# Residue replacements in a nanobody against RsfS

The target was ribosomal silencing factor RsfS from Bacillota: MDQLTRVVIDAIEDKKGTDIRVYDMKTLSPFMDTMIVCSTQNLRQNNAVVQSIKDKLKEEGLECDMRVEGRQDSKWILVDLKDVVVNVFVQDERDFYGLDKLYRDVFIDRTEEADSTGEEPGA

The starting binder was a nanobody, numbered sequentially like the target: QVQLVETGGGLVQAGGSLRLSCAASGNISSIIFMGWFRQAPGKQRELVAAILGRRIPIYADSVKGRFTISRDNTKGSVYLQMNSLKPEDTAVYYCAAKAVTSSGGPKPYWGRGTQVTVSS

The two are predicted to dock like this:
Amino acid sequence: MDQLTRVVIDAIEDKKGTDIRVYDMKTLSPFMDTMIVCSTQNLRQNNAVVQSIKDKLKEEGLECDMRVEGRQDSKWILVDLKDVVVNVFVQDERDFYGLDKLYRDVFIDRTEEADSTGEEPGA
Amino acid sequence: QVQLVETGGGLVQAGGSLRLSCAASGNISSIIFMGWFRQAPGKQRELVAAILGRRIPIYADSVKGRFTISRDNTKGSVYLQMNSLKPEDTAVYYCAAKAVTSSGGPKPYWGRGTQVTVSS
Repeated sequence: MDQLTRVVIDAIEDKKGTDIRVYDMKTLSPFMDTMIVCSTQNLRQNNAVVQSIKDKLKEEGLECDMRVEGRQDSKWILVDLKDVVVNVFVQDERDFYGLDKLYRDVFIDRTEEADSTGEEPGA
Repeated sequence: QVQLVETGGGLVQAGGSLRLSCAASGNISSIIFMGWFRQAPGKQRELVAAILGRRIPIYADSVKGRFTISRDNTKGSVYLQMNSLKPEDTAVYYCAAKAVTSSGGPKPYWGRGTQVTVSS
């Protein structure tokens, strides 16, 4: 997992974003390497997560061509970092669009990925 | 006010092609999502294909490799090229967008739908 993805995940967690899922998009899309989807409980938390991402990227000195689609009253904010695309949802909006179901086959399991020399049943 | 108008539906034989168009009218300043859902009788409406933001196409598994979504940023139109059509593609196809306008947003907008019927 690259540095940009780790920084984004940390930024989401700092603002209590939940159900953070990471998808390896390299085989499916020429336009991005990684898609991140996460949930919040309300519009204020959505905006806090987006600001946390911005702040952490600045702190880490990462070059950031960042484009944000959505406003402070948006239940879905898209943060386009070119190689990484982040979808920040209030939970009911996430369920409606179903990105997780669409990309379940390229989901990156972050729990036990450090050693994958044994049998891996999937994900 | 934003209106989404679909064109290009119709009756086609299996293996054939159709091209759907969706034109958005109104003062749209930003679009988070624009694309196509479909609904067959007795089924839930499902995402078919969309452009995320300005540039990122996404597709349902059932249409990958057969359908191609594109966007004309100068006209604000979205197109769905549907090739190798199958009877299971028969549905009403709805254009959908989540967009920011002069009255605020982003808000969801839906077209009236266009019927696609694929005969065997």

All structures and outcomes described here were predicted by computation, and none was checked by experiment.

## Step 1: Positions 33, 52 and 58

The starting nanobody, which had no reliably modelled position on RsfS, received p.Phe33Trp in CDR1 and p.Leu52Phe and p.Ile58Leu in CDR2. The combination was predicted to be damaging. Placement remained uncertain, so contacts offered no explanation. The starting sequence stayed as the template, the best design so far.

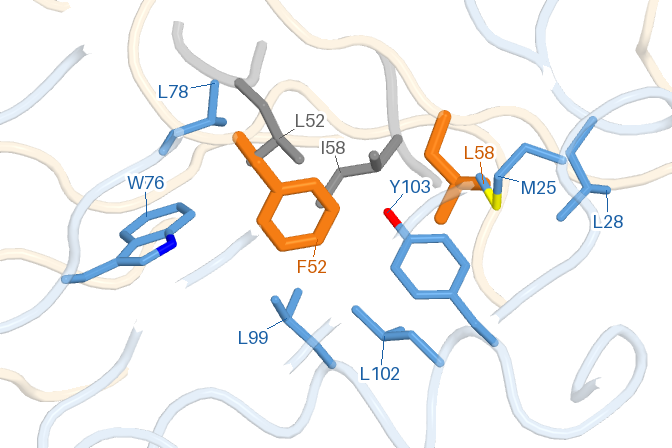
Replacements p.Leu52Phe and p.Ile58Leu (old side chains gray, new orange) with target residues including Trp76, Leu78 and Tyr103 (blue). Only one of the repeated predictions is pictured each time, with dashes for its possible hydrogen bonds; the text goes by what most predictions agree on, which may be fewer bonds.

## Step 2: Position 57

The replacement p.Pro57Tyr changed a CDR2 proline with no assignable contacts. Computed binding went up, and this variant became the template. Tyr57 lay against target Phe31, suggesting that an aromatic contact helped settle the nanobody, although removing proline may also have freed the backbone.

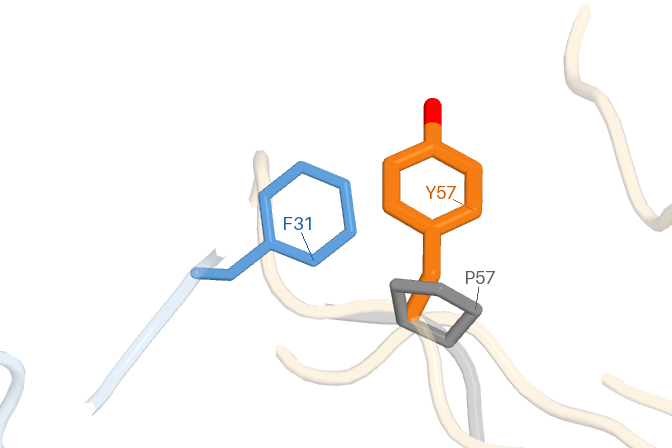
Replacement p.Pro57Tyr with target Phe31.

## Step 3: Positions 32, 53 and 54

Next came p.Ile32Phe, p.Gly53Ala and p.Arg54Ser. In CDR1, Ile32 had touched target Glu69, Gly70 and Trp76. In CDR2, Gly53 had grazed target Glu69 and Leu78, while Arg54 had rested against target Arg67. The modelled interaction got much weaker, and the template was kept. No dependable arrangement emerged. Added bulk at 32 or 53 may have crowded the interface, but no replacement could be singled out.

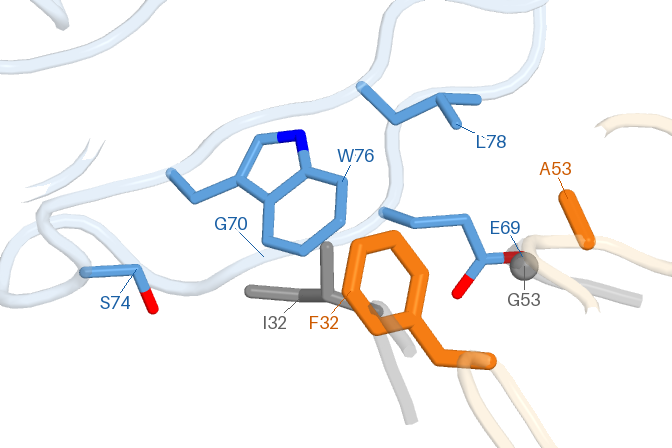
Replacements p.Ile32Phe and p.Gly53Ala with target Glu69, Trp76 and Leu78.

## Step 4: Positions 54 and 100

This step paired p.Arg54Tyr with p.Val100Thr in CDR3. Arg54 had held its positive charge beside that of target Arg67, and Val100 had lacked a steady partner. Computed binding rose sharply, and both replacements were carried forward.

Tyr54 still contacted target Arg67 and hydrogen-bonded to target Lys82. Binder Ser30 gained a hydrogen bond to target Glu69, and framework Phe37 met target Tyr97. Relief of charge repulsion was a plausible cause, though Thr100, still without steady contacts, could have helped indirectly.

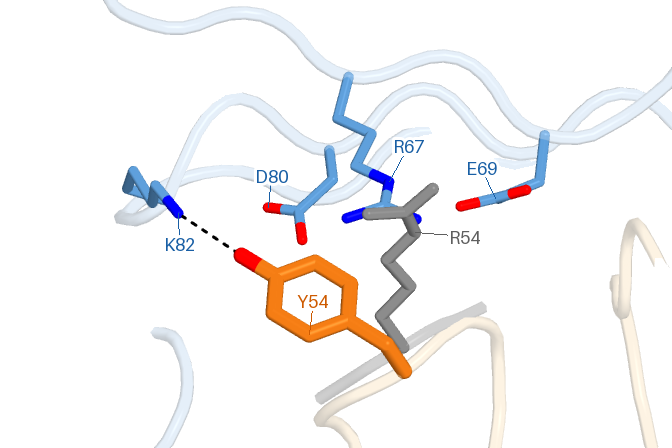
Replacement p.Arg54Tyr with target Arg67, Glu69, Asp80 and Lys82.

## Step 5: Position 32

The replacement p.Ile32Val removed one carbon from the side chain touching target Glu69, Gly70 and Trp76. It was predicted to be severely damaging and was discarded. The nanobody could no longer be placed reliably, perhaps because this template depended on isoleucine's extra packing.

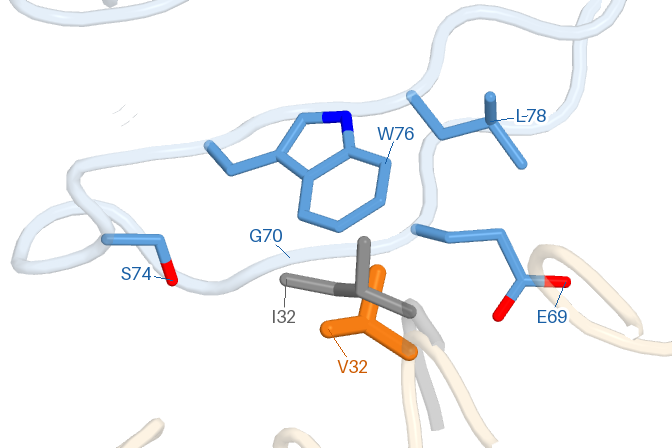
Replacement p.Ile32Val with target Glu69, Gly70 and Trp76.

## Step 6: Positions 32 and 54

Here p.Ile32Leu reshaped the same side chain, while p.Tyr54Glu removed the ring contacting target Arg67 and Lys82. Computed binding fell steeply, leaving the template unchanged. Although glutamate might seem suited to those basic neighbors, no credible complex formed to show which replacement was responsible.

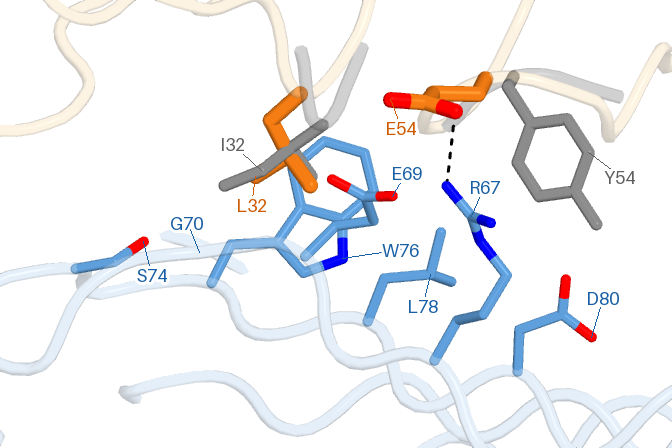
Replacements p.Ile32Leu and p.Tyr54Glu with target Arg67, Glu69 and Trp76.

## Step 7: Position 54

With p.Tyr54Leu, an aliphatic residue replaced the tyrosine that had leaned on target Arg67 and hydrogen-bonded to target Lys82. The modelled interaction became far weaker, so tyrosine stayed. The binding geometry was unresolved, suggesting that hydrophobicity alone could not substitute for a flat ring bearing a hydroxyl.

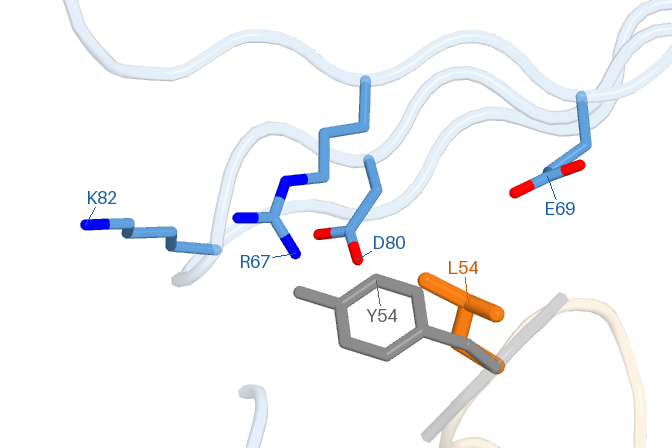
Replacement p.Tyr54Leu with target Arg67 and Lys82.

## Step 8: Positions 32, 98 and 106

The replacement p.Ile32Val returned alongside p.Lys98Asp and p.Pro106Asp in CDR3. Ile32 had contacted target Glu69, Gly70 and Trp76, Lys98 had formed a salt bridge with target Glu93, and Pro106 had touched target Gly70 and Ser74. The set was predicted to be advantageous and entered the template.

Val32 retained target Glu69 and Trp76, Asp98 hydrogen-bonded to target Tyr97, and Asp106 had no consistent partner. Binder Pro108 newly reached target Phe96 and Tyr97. Because valine alone had been damaging, the CDR3 changes probably compensated, perhaps by repositioning that loop.

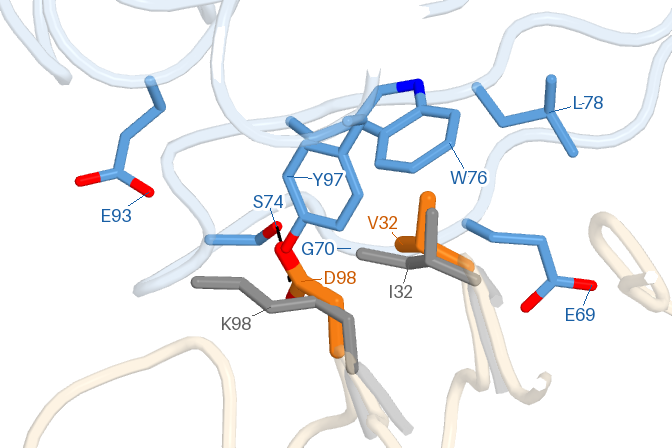
Replacements p.Ile32Val and p.Lys98Asp with target Trp76, Glu93 and Tyr97.

## Step 9: Positions 32, 54 and 107

The template received p.Val32Leu, p.Tyr54Glu and p.Lys107Arg. Val32 had touched target Glu69 and Trp76, Tyr54 had engaged target Arg67 and Lys82, and CDR3 Lys107 had brushed target Ser74 and Glu93. Computed binding went down, and none was retained.

Binder Leu32 and Leu52 both reached target Leu78, while Arg107 made no lasting contact. Glu54 formed a salt bridge with target Arg67 and a backbone hydrogen bond to target Glu69, but also approached the latter's negative charge. That repulsion may have contributed to the decline.

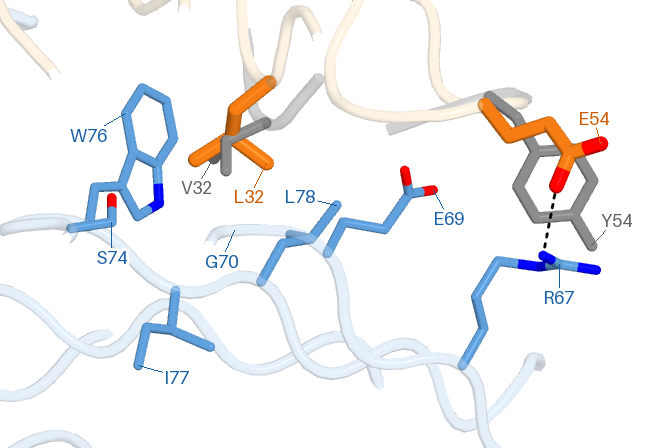
Replacements p.Val32Leu and p.Tyr54Glu with target Arg67, Glu69 and Leu78.

## Step 10: Positions 30, 33 and 58

This step combined p.Ser30Phe, p.Phe33Leu and p.Ile58Phe. Ser30 had hydrogen-bonded to the backbone of target Gly70, Phe33 had contacted target Trp76 and Tyr97, and Ile58 had touched target Tyr103. The modelled interaction weakened greatly, and the template stood.

The nanobody docked differently, with Phe30 on target Tyr97, Leu33 on target Phe31 and Phe58 on target Arg67. These contacts apparently could not make up for the former arrangement.

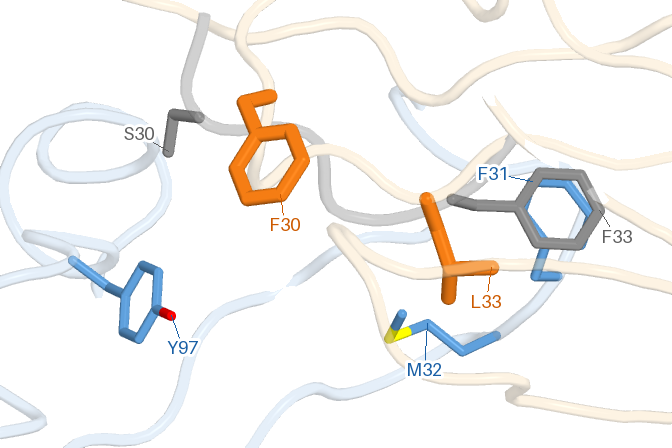
Replacements p.Phe33Leu and p.Ser30Phe with target Phe31, Met32 and Tyr97, the old binder superimposed on the new pose.

## Step 11: Position 29

The replacement p.Ser29Pro altered a CDR1 residue with no persistent target contact. It was predicted to be advantageous and was adopted.

Pro29 likewise lacked a partner, but binder Val32 and Leu52 now reached target Leu78, and the Tyr54 backbone hydrogen-bonded to target Glu69. Binder Asp98 lost its bond to target Tyr97. Proline restricts backbone motion, so it may have acted by shaping CDR1.

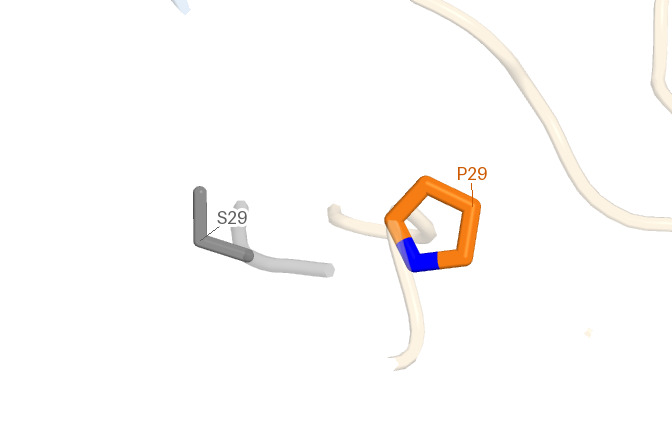
Replacement p.Ser29Pro, with the old binder superimposed on the new pose and no target residue near enough to draw.

## Step 12: Positions 32, 102 and 106

The replacements were p.Val32Leu, p.Ser102Arg and p.Asp106Ser. Val32 had contacted target Glu69, Trp76 and Leu78. Ser102 had hydrogen-bonded to target Asp73 through backbone and side chain, and Asp106 by now held target Lys75 through a salt bridge and a backbone hydrogen bond. Computed binding dropped sharply, and the set was rejected.

Leu32 kept valine's partners, Arg102 disengaged, and Ser106 hydrogen-bonded to target Ser74 and the Lys75 backbone. Binder Ile56, Thr100 and Thr101 lost packing against target Met32, Asp73 and Leu43, respectively. Disruption of the polar CDR3 contacts was a possible cause, as was leucine's shape.

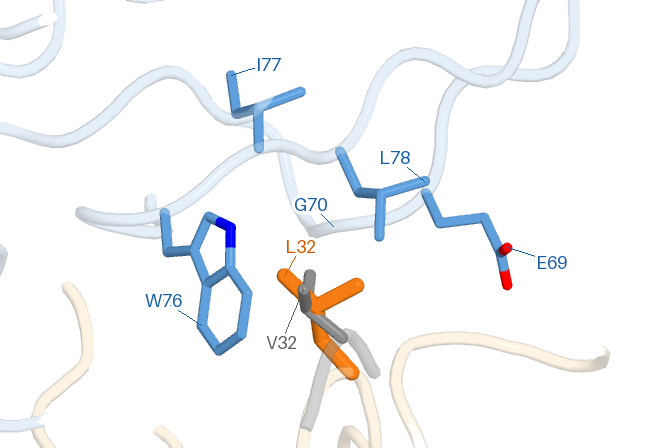
Replacement p.Val32Leu with target Glu69, Trp76 and Leu78.

## Step 13: Position 53

With p.Gly53Tyr, a large ring replaced a glycine that had only skimmed target Glu69. The change was predicted to be highly damaging, so glycine remained. Tyr53 touched target Glu69, Gly70, Trp76 and Leu78 and hydrogen-bonded to the Trp76 backbone, but the nanobody sat differently. The template's arrangement probably had no room for the ring.

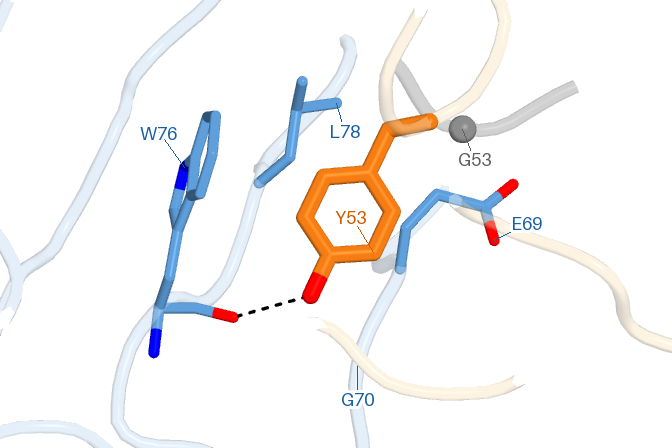
Replacement p.Gly53Tyr with target Glu69, Gly70, Trp76 and Leu78.

## Step 14: Position 56

The replacement p.Ile56Glu changed a CDR2 residue nestled against target Met32 and Val85. The modelled interaction got much weaker, and isoleucine was kept. No trustworthy placement remained, plausibly because burying a carboxylate against nonpolar side chains is costly.

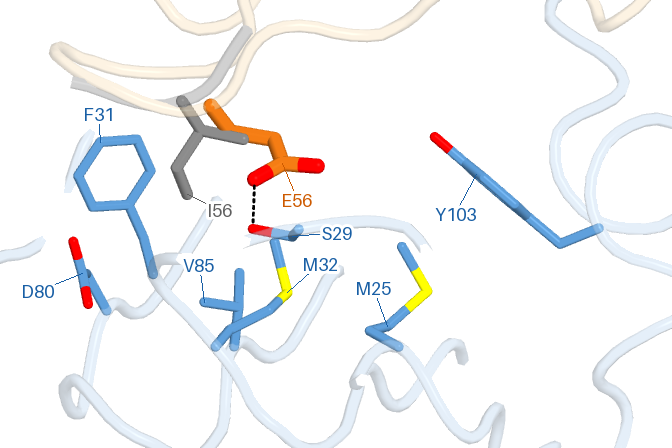
Replacement p.Ile56Glu with target Phe31, Met32, Asp80 and Val85.

## Step 15: Positions 32 and 101

Here p.Val32Leu accompanied p.Thr101Ile. Val32 had rested on target Glu69, Trp76 and Leu78. In CDR3, Thr101 had touched target Leu43 and Lys75 and shared a backbone-to-backbone hydrogen bond with target Asp73. Computed binding went far down, and neither replacement was kept.

Leu32 had the same partners, but Ile101 merely grazed target Arg71. Binder Ser102 lost its hydrogen bonds to target Asp73, and binder Asp106 its backbone bond to target Lys75. CDR3 appeared to have loosened, though either replacement could have caused this.

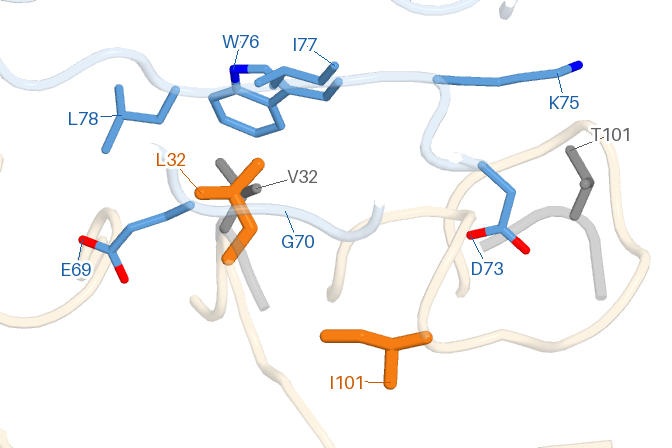
Replacements p.Val32Leu and p.Thr101Ile with target Asp73, Lys75 and Trp76.

## Step 16: Position 57

The replacement p.Tyr57Met exchanged the ring lying against target Phe31 for a flexible chain. It was predicted to be very damaging, and tyrosine stayed.

Met57 still touched target Phe31, but binder Ile56 shifted from target Met32 to Phe31. Binder Tyr54 lost its backbone bond to target Glu69, and binder Thr101 left target Leu43. The rigid ring may therefore have helped align the wider interface.

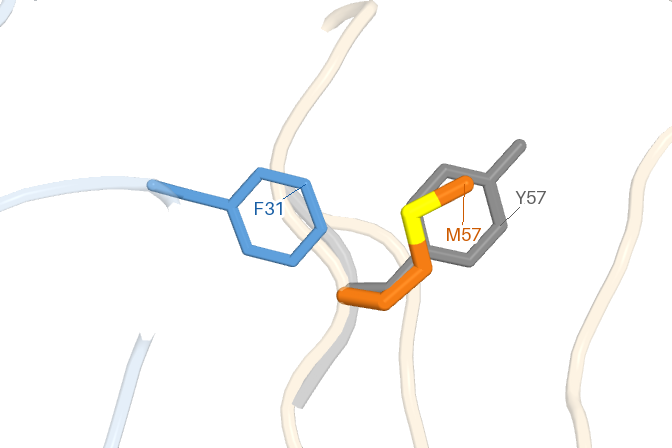
Replacement p.Tyr57Met with target Phe31.

## Step 17: Position 101

Now p.Thr101Ile was made alone, at the residue contacting target Leu43, Asp73 and Lys75. It was predicted to be tolerated, with computed binding essentially unchanged, and the template retained threonine.

Ile101 preserved those contacts, including the backbone hydrogen bond, and added packing against target Asp73. The hydroxyl thus seemed dispensable, which implicated Leu32, alone or together with Ile101, in step 15.

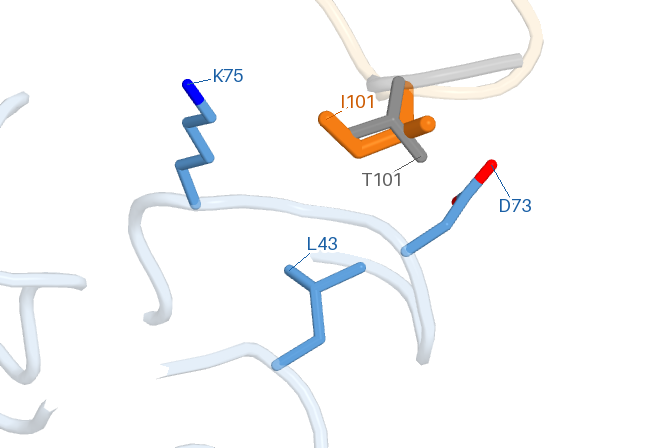
Replacement p.Thr101Ile with target Leu43, Asp73 and Lys75.

## Step 18: Position 33

The replacement p.Phe33Leu removed the CDR1 ring that had met target Trp76 and Tyr97. The modelled interaction became far weaker, and phenylalanine was retained. The nanobody lost its defined placement, suggesting that leucine could not span the two aromatic partners as phenylalanine had.

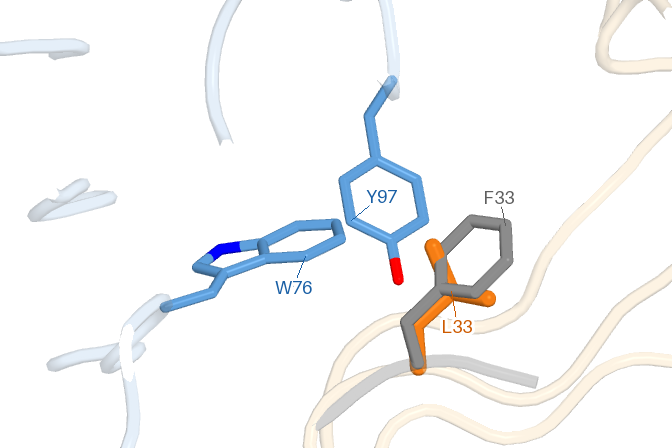
Replacement p.Phe33Leu with target Trp76 and Tyr97.

## The resulting design

The best design carried p.Ser29Pro, p.Ile32Val, p.Arg54Tyr, p.Pro57Tyr, p.Lys98Asp, p.Val100Thr and p.Pro106Asp. Its interface was modelled with confidence, and its predicted binding was far stronger than at the start.

Its sequence was: QVQLVETGGGLVQAGGSLRLSCAASGNIPSIVFMGWFRQAPGKQRELVAAILGYRIYIYADSVKGRFTISRDNTKGSVYLQMNSLKPEDTAVYYCAADATTSSGGDKPYWGRGTQVTVSS

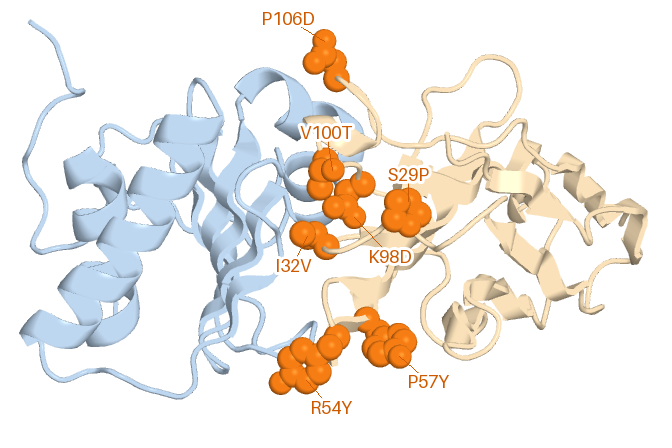
The final complex, with RsfS pale blue, the nanobody pale orange and side chains differing from the start as orange spheres.

## What RsfS favored in a binder

The predictions favored aromatic side chains at three binder positions: Phe33 against target Trp76 and Tyr97, Tyr54 against target Arg67, and Tyr57 against target Phe31. They also favored hydrophobic Ile56 beside target Met32 and Val85, glycine at 53 and proline at 29. Position 32 suited a beta-branched residue, with valine succeeding only alongside the CDR3 changes.

In CDR3, the preferred model placed small polar Thr100 and Ser102 at target Asp73 and acidic Asp106 at target Lys75, although their separate contributions were not isolated. Position 101 accepted threonine or isoleucine. Binder Pro108 and framework Phe37, Arg45 and Trp110 covered the target's Phe96–Tyr97 patch, and binder Arg55 paired with target Asp80, but none of these was varied.

The predictions disfavored aliphatic substitutes for the three rings, bulk at 53, negative charge at 56, and every combination containing Leu32 or Glu54. Extra local contacts were generally a poor trade for disturbing the nanobody's overall placement.